# Fitting a helical minibinder to a cupin surface

How can a binder cover exposed hydrophobic side chains on a set of β-strands while satisfying the polar and charged groups around them? That is the problem posed by this site on a cupin type-2 domain-containing protein from Pseudomonas. All structures and outcomes here are computed predictions, untested by experiment.

Target sequence: MNAYSITRKADAHFKNEYGCRFARYLPWNKQEPSNNGAALSVIAAGEQSHAHAHDEYEFFYVCSGTGIFWVQDRSEMIQAGDAIWVQPNTQHYFQNVSSTAILEVFSVWSTEKTGVDA

Starting binder, 80 residues: DEEFSKFSRAELRSLIRSLKRFIKNKESALKRLLKSSPGGSSSKAAEEIKILRAIIRHSKRYLSEVEQYLKALEEKDALQ

Computed backbone of the complex, before any changes:
């Protein structure tokens, strides 16, 4: 395998998962086991992702759009440029209240804590 | 309240309009689902009903909070 790989956005494989259009970027090929995953989620105008909780730590970055991030029974307005970190087993979902624009959120998840080692 | 202070009043008013539309659309979807599935006759229909009710409830609570925040700001402006 080469030293790098590029998945062009136009070539990303989107499926309907979790109430949104969901494209996994990791693992890039099936030969590499990983404790980590990465994906782009696209929440359509006037829709929401499905509420769920999981064993993974998850980092989100809001790539475009605005919305409401629901976490347990709390809410937070979010917009492009925002970064979110969620501990395992914390129920959450994204709500897109726009009638015209998509909400795009990039995520990385892991069974191990990522990004901070202090 | 700290959440809302990061946004302009115009942005919050636009959010209120969007929330009202979102709620109306979900209430219509719930009405249709209840009519087509009397008494929640399937476990799939029952789950969809629960999801719609929860989203509507969350959205209405959030709408009330934004409206209260803006009302407080407008009352402060009127005192000046």
């Amino acid at each position: 395998m080469n030293a790098y790989s590029i998945t062009r956005k136009a070539d990303a494989h989107f499926k309907n998962e979790y109430g949104c259009r969901f494209a996994r970027y990791l693992p890039w090929n099936k030969q590499e086991p990983s404790n980590n995953g990465a994906a782009l989620s696209v929440i359509a105008a006037g829709e929401q992702s499905h509420a769920h909780a999981h064993d993974e730590y998850e980092f989100f970055y809001v790539c475009s759009g605005t919305g409401i991030f629901w976490v347990q029974d709390r809410s937070e307005m979010i917009q492009a440029g925002d970064a979110i970190w969620v501990q395992p087993n914390t129920q959450h979902y994204f709500q897109n209240v726009s009638s015209t624009a998509i909400l795009e959120v990039f995520s990385v998840w892991s069974t191990e804590k990522t990004g901070v080692d202090a | 309240d700290e959440e809302f202070s990061k946004f302009s009043r115009a942005e919050l008013r636009s959010l209120i309009r969007s929330l009202k539309r979102f709620i109306k659309n979900k209430e219509s979807a719930l009405k249709r689902l209840l009519k087509s599935s009397p008494g929640g006759s399937s476990s799939k229909a029952a789950e969809e009903i629960k999801i719609l009710r929860a989203i509507i409830r969350h959205s209405k609570r959030y709408l009330s909070e934004v409206e209260q925040y803006l009302k407080a700001l407008e009352e402060k402006d009127a005192l000046q």

The binder meets the target through an N-terminal loop and two helices. Each variant is built from, and compared with, the parent sequence, meaning the best design so far. All substitutions are in the binder.

## Variant 1

What happens with E3H in the loop, R21N and K26Q in helix 1, and Y62W in helix 2?

Predicted affinity is far lower, and no reliable binding geometry emerges. In the parent sequence, Lys26 forms a salt bridge with target Glu47, which neutral glutamine cannot reproduce. Tryptophan may also crowd the site of binder Tyr62, beside target Ile68 and Trp70, but no substitution can be blamed individually.

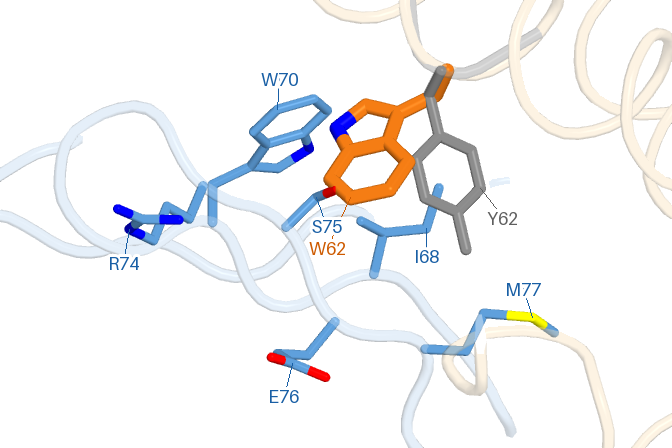
Y62W overlaid on the parent's pose near target Ile68, Trp70 and Ser75, with the old side chain gray, the new one orange and target residues blue. Each close-up shows one of several predicted models, with close polar atoms joined by dashes; only those that persist from model to model count as bonds in the text.

## Variant 2

How does L15F, in helix 1, fare alone?

It is far inferior by the score. Binder Leu15 rests on target Met77, whereas phenylalanine also reaches Gly67, Ile68 and Val97. Elsewhere, binder Phe22 loses its packing against target Glu47, as does binder His58 against target Tyr93. In this background, accommodating the ring may disturb the wider interface.

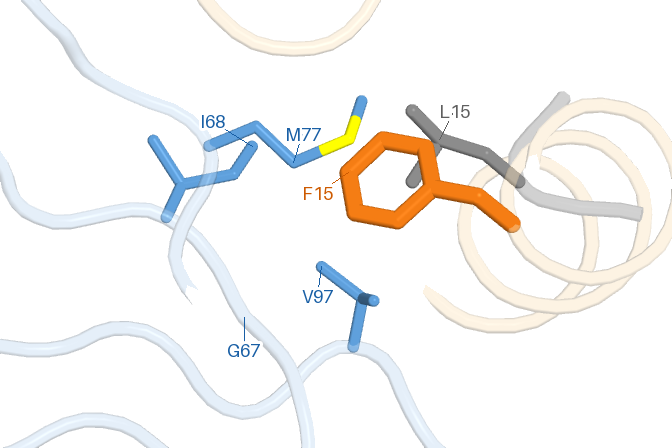
L15F beside target Gly67, Ile68, Met77 and Val97.

## Variant 3

What follows from S18K, L19Y and F22T in helix 1, with Y62L in helix 2?

The combination is expected to reduce affinity sharply, and the binder's placement becomes uncertain. In the parent sequence, Ser18, Leu19 and Phe22 gather around target Val97, while Tyr62 lies against target Trp70. Enlarging the first two side chains and shrinking both aromatics plausibly spoils the fit.

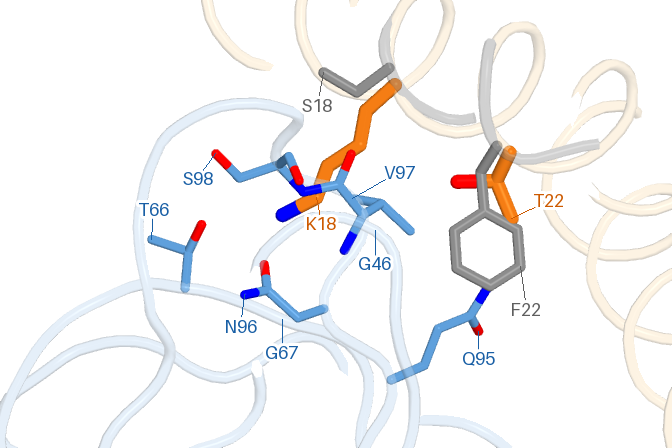
F22T and S18K overlaid on the parent's pose near target Gln95, Asn96 and Val97.

## Variant 4

What is the effect of F7M in the loop, plus L12M, L15A and S18D in helix 1?

Predicted affinity is much lower, with no dependable model of the complex. Binder Phe7 and Leu15 originally cover target Met77, which binder Leu12 only grazes. Thinning this hydrophobic cover is a possible cause, though it cannot be separated from the new charge near target Val97.

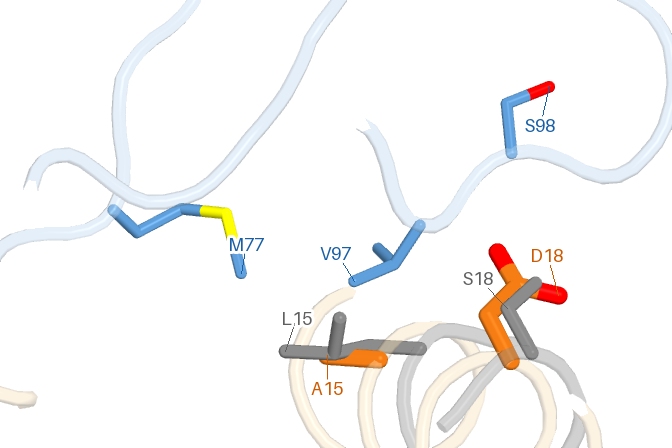
S18D and L15A with target Met77, Val97 and Ser98.

## Variant 5

How does Y62F, in helix 2, compare with the parent sequence?

By the score, it is greatly inferior. Binder Tyr62 packs against target Ile68, Trp70 and Ser75, and without its hydroxyl the binder cannot be placed reliably. No hydrogen bond from that hydroxyl to the target is seen in the parent, so the contacts do not explain the result.

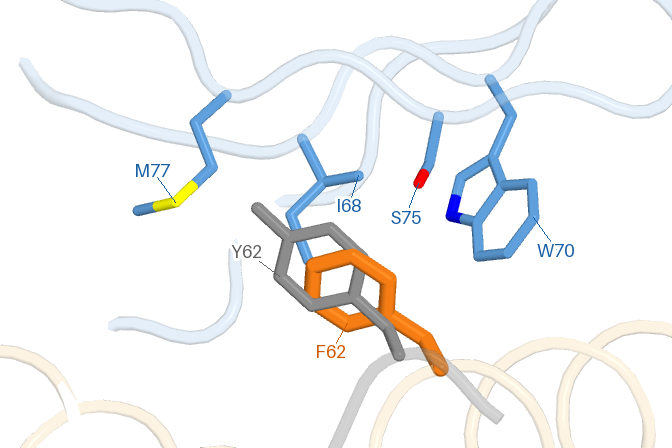
Y62F beside target Ile68, Trp70, Ser75 and Met77.

## Variant 6

What do E3F and F7Q in the loop do together with H58I in helix 2?

They are expected to reduce affinity greatly, leaving the binding mode unresolved. Isoleucine cannot supply the hydrogen bond from binder His58 to target Tyr93, and glutamine puts a polar group where binder Phe7 covers target Met77. Either could matter, as could the new ring at position 3.

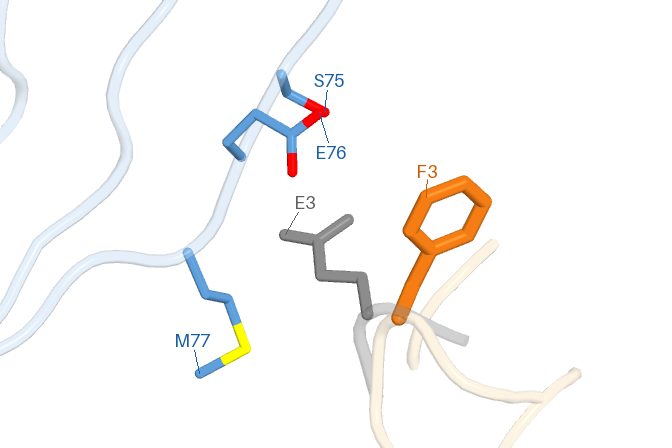
E3F overlaid on the parent's pose near target Ser75, Glu76 and Met77.

## Variant 7

What happens with E3Q in the loop, plus L19V and F22Y in helix 1?

Predicted affinity is higher, and this becomes the parent sequence. Binder Gln3 removes a negative charge beside target Glu76, keeps the hydrogen bond to the target's Met77 backbone and adds one to its Ser75 backbone. Binder Val19 touches target Val97, as leucine does.

Binder Tyr22 gives up some packing, notably on target Glu47, but gains hydrogen bonds to target Gln48 and Gln95. Binder Arg61 also gains a salt bridge with target Asp73. Reduced repulsion and better polar pairing are plausible contributors, although neither is isolated.

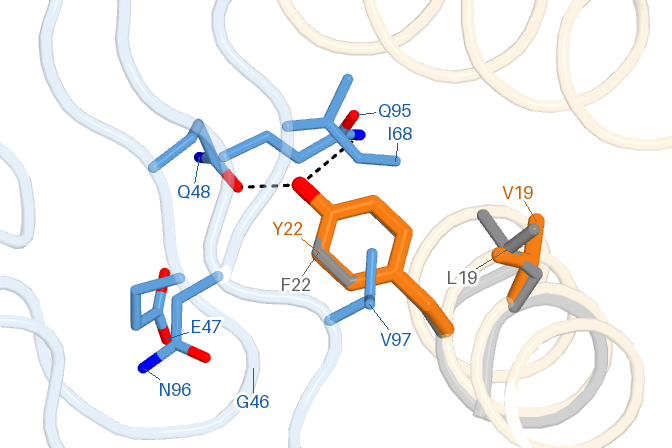
F22Y and L19V with target Gln48, Gln95 and Val97.

## Variant 8

How does Y62F, in helix 2, fare in this background?

Here it is expected to enhance affinity, and it joins the parent sequence. Binder Phe62 retains tyrosine's contacts with target Ile68, Trp70 and Ser75 and adds Met77, while binder Gln3 stops packing against target Glu76. A less polar ring may suit this largely hydrophobic patch, but variant 5 shows that the benefit depends on the rest of the binder.

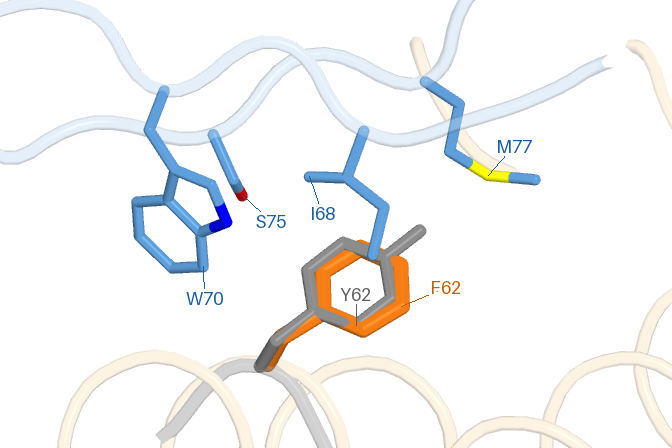
Y62F among target Ile68, Trp70, Ser75 and Met77.

## Variant 9

What comes of F7L in the loop, with V19L and Y22T in helix 1?

This variant is far inferior by the score and has no trustworthy bound structure. Threonine is probably too short to reproduce the hydrogen bonds from binder Tyr22 to target Gln48 and Gln95. However, the packing of binder Phe7 on target Met77 and Gln79, and of binder Val19 on target Val97, is also at stake.

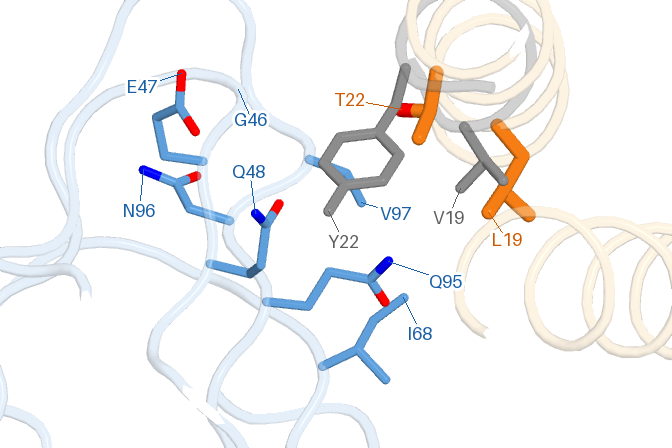
Y22T and V19L overlaid on the parent's pose near target Gln48, Gln95 and Val97.

## Variant 10

How do Q3L in the loop, L12V in helix 1 and H58L in helix 2 combine?

Predicted affinity is much lower, and the binder's position is uncertain. Binder Gln3 hydrogen-bonds to the target backbone, and binder His58 to target Asp73 and Tyr93. Leucine side chains cannot form such bonds, which may explain the decline, along with shortening binder Leu12 beside target Met77.

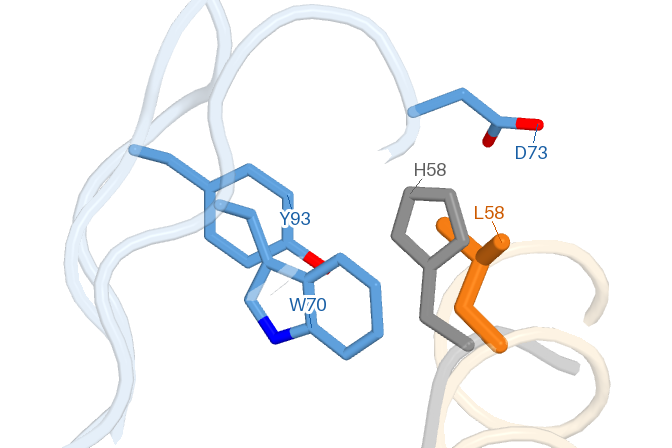
H58L overlaid on the parent's pose near target Trp70, Asp73 and Tyr93.

## Variant 11

What about F7I in the loop, Y22F in helix 1, and F62L and E65D in helix 2?

Together they are expected to reduce affinity steeply, and no convincing complex results. The binder loses Tyr22's hydrogen-bonding hydroxyl and the Phe7 and Phe62 rings that touch target Met77. These seem likelier causes than shortening binder Glu65, which only brushes target Ser75.

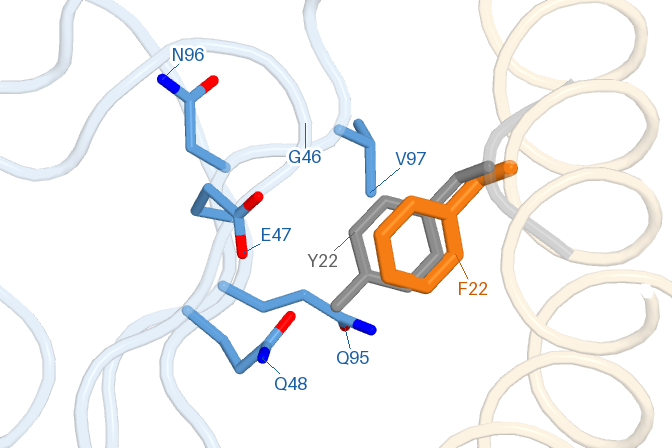
Y22F overlaid on the parent's pose near target Gly46, Gln48 and Gln95.

## Variant 12

What does K6R, in the loop, do alone?

Predicted affinity is essentially unchanged, so the parent sequence keeps lysine. Binder Lys6 has no persistent target contact, whereas arginine forms a salt bridge with target Asp82 and a hydrogen bond to the target's Met77 backbone. The cost of desolvating and ordering a flexible side chain may offset these gains.

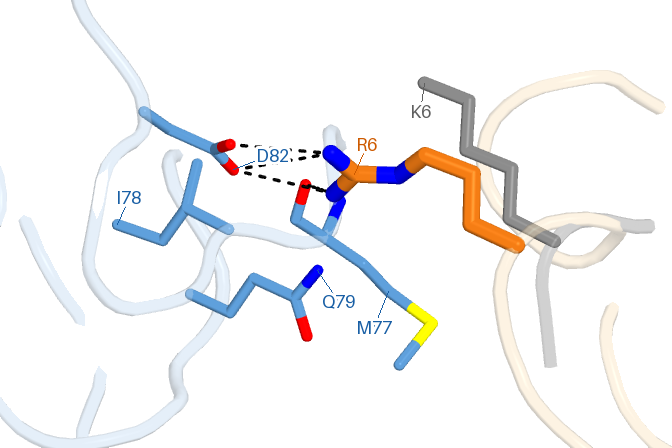
K6R with target Met77, Ile78, Gln79 and Asp82.

## Variant 13

How does the design respond to H58G in helix 2?

It becomes far inferior by the score. Binder His58 packs against target Trp70 and Tyr93 and hydrogen-bonds to Asp73 and Tyr93, while glycine scarcely reaches Trp70. Binder Arg61 also loses its hydrogen bond and salt bridge to target Asp73. Histidine therefore appears to support a local network, and glycine may additionally destabilize the helix.

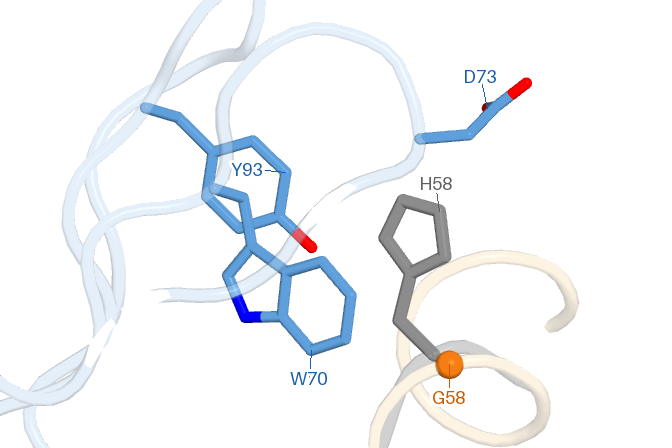
H58G beside target Trp70, Asp73 and Tyr93.

## Variant 14

What is the effect of L15V in helix 1?

Predicted affinity is far lower. Valine still touches target Met77, and binder Arg21 gains packing on target Ser99. However, binder His58 loses its hydrogen bond to target Asp73, and binder Phe62 leaves target Ser75. A shorter, β-branched residue, less favorable in helices, may change how the binder settles.

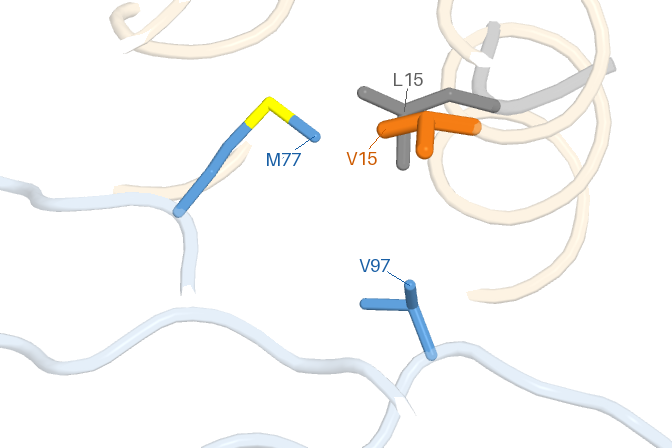
L15V with target Met77 and Val97.

## Variant 15

What results from Q3Y in the loop, L15I in helix 1 and I55Q in helix 2?

The set is expected to reduce affinity greatly, with no clear docking arrangement. It replaces binder Gln3, a partner for the target backbone, introduces β-branching beside target Met77, and makes the contact with target Gln48 polar. Isoleucine may share valine's difficulty at position 15, but the effects are entangled.

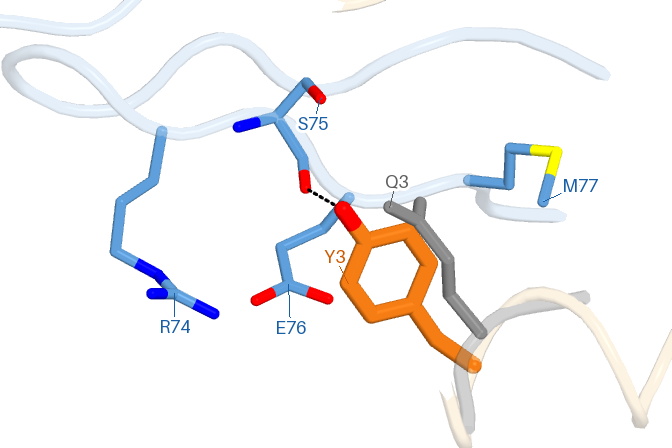
Q3Y near target Arg74, Ser75, Glu76 and Met77.

## Variant 16

How does F62I, in helix 2, compare?

By the score, it is much inferior. Isoleucine keeps contact with target Ile68 and Trp70 but misses Ser75 and Met77. Hydrogen bonds from binder Gln3 to the target's Ser75 backbone and from binder His58 to target Asp73 also disappear. Despite some new packing elsewhere, hydrophobicity without the ring's reach seems insufficient.

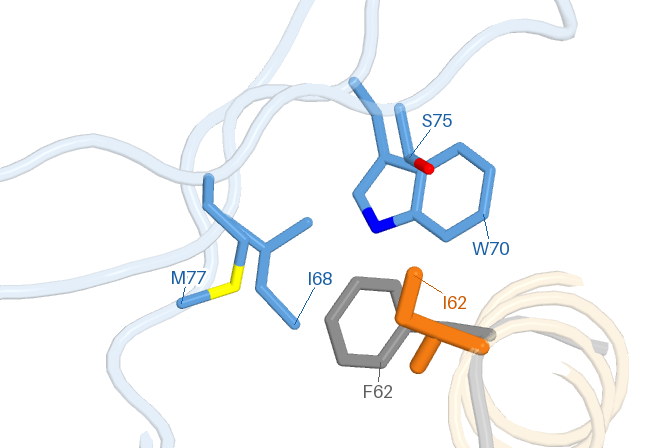
F62I beside target Ile68, Trp70, Ser75 and Met77.

## Variant 17

What happens with K6R in the loop, L15F and S18D in helix 1, and I55L in helix 2?

The variant is superior by the score, and all four substitutions are kept. Unlike lysine, binder Arg6 engages target Asp82 and the Met77 backbone. Binder Phe15 extends the contact with target Met77 across Thr66, Gly67, Ile68 and Val97. Binder Asp18 keeps target Val97 and adds Ser98, while binder Leu55 keeps target Gln48 and adds Tyr93.

In contrast to variant 2, Phe15 arrives without costing binder His58 its packing on target Tyr93. The surrounding sequence may now accommodate the ring, but the credit belongs to the combination.

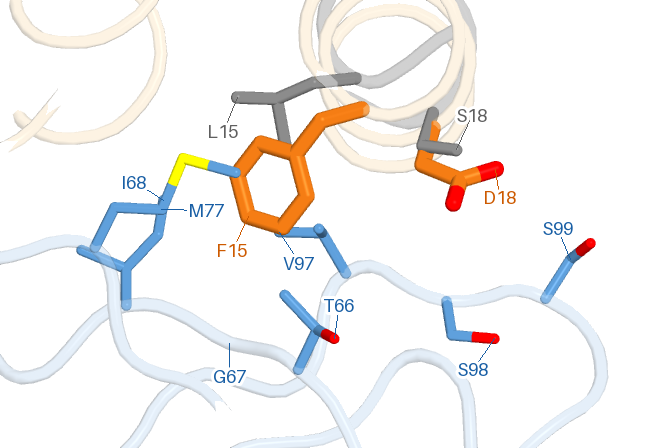
L15F and S18D with target Thr66, Gly67, Ile68, Met77, Val97 and Ser98.

## What this target asks of a binder

Variant 17 is the best design overall, with far higher predicted affinity than the start and a confidently modelled interface. It carries E3Q, K6R, L15F, S18D, L19V, F22Y, I55L and Y62F.

Final sequence: DEQFSRFSRAELRSFIRDVKRYIKNKESALKRLLKSSPGGSSSKAAEEIKILRALIRHSKRFLSEVEQYLKALEEKDALQ

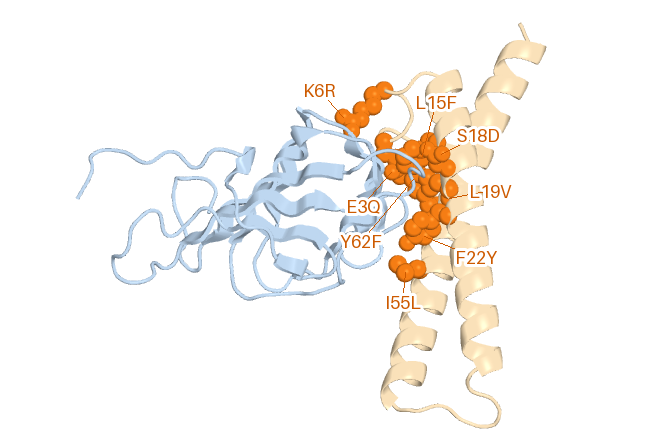
The final complex, with the target pale blue, the binder pale orange and side chains that differ from the start as orange spheres.

The predictions favor hydrophobic cover over target Ile68, Trp70, Met77 and Val97, supplied by binder Phe7, Leu12, Phe15, Val19 and Phe62. Beside it, they favor rings that both pack and hydrogen-bond: binder Tyr22 against target Gln48 and Gln95, and binder His58 against target Trp70, Asp73 and Tyr93. At the rim, the favored design places neutral Gln3 near target Glu76, and its Arg6, Lys26 and Arg61 pair with target Asp82, Glu47 and Asp73, respectively, although Arg6 alone brings no predicted gain.

The predictions argue most directly against valine at binder position 15, glycine at 58 and isoleucine at 62. Combined substitutions also caution against removing the rings at 7 and 22. Phenylalanine at 15 or 62 is favored only in some backgrounds, so each is best judged together with the rest of the interface.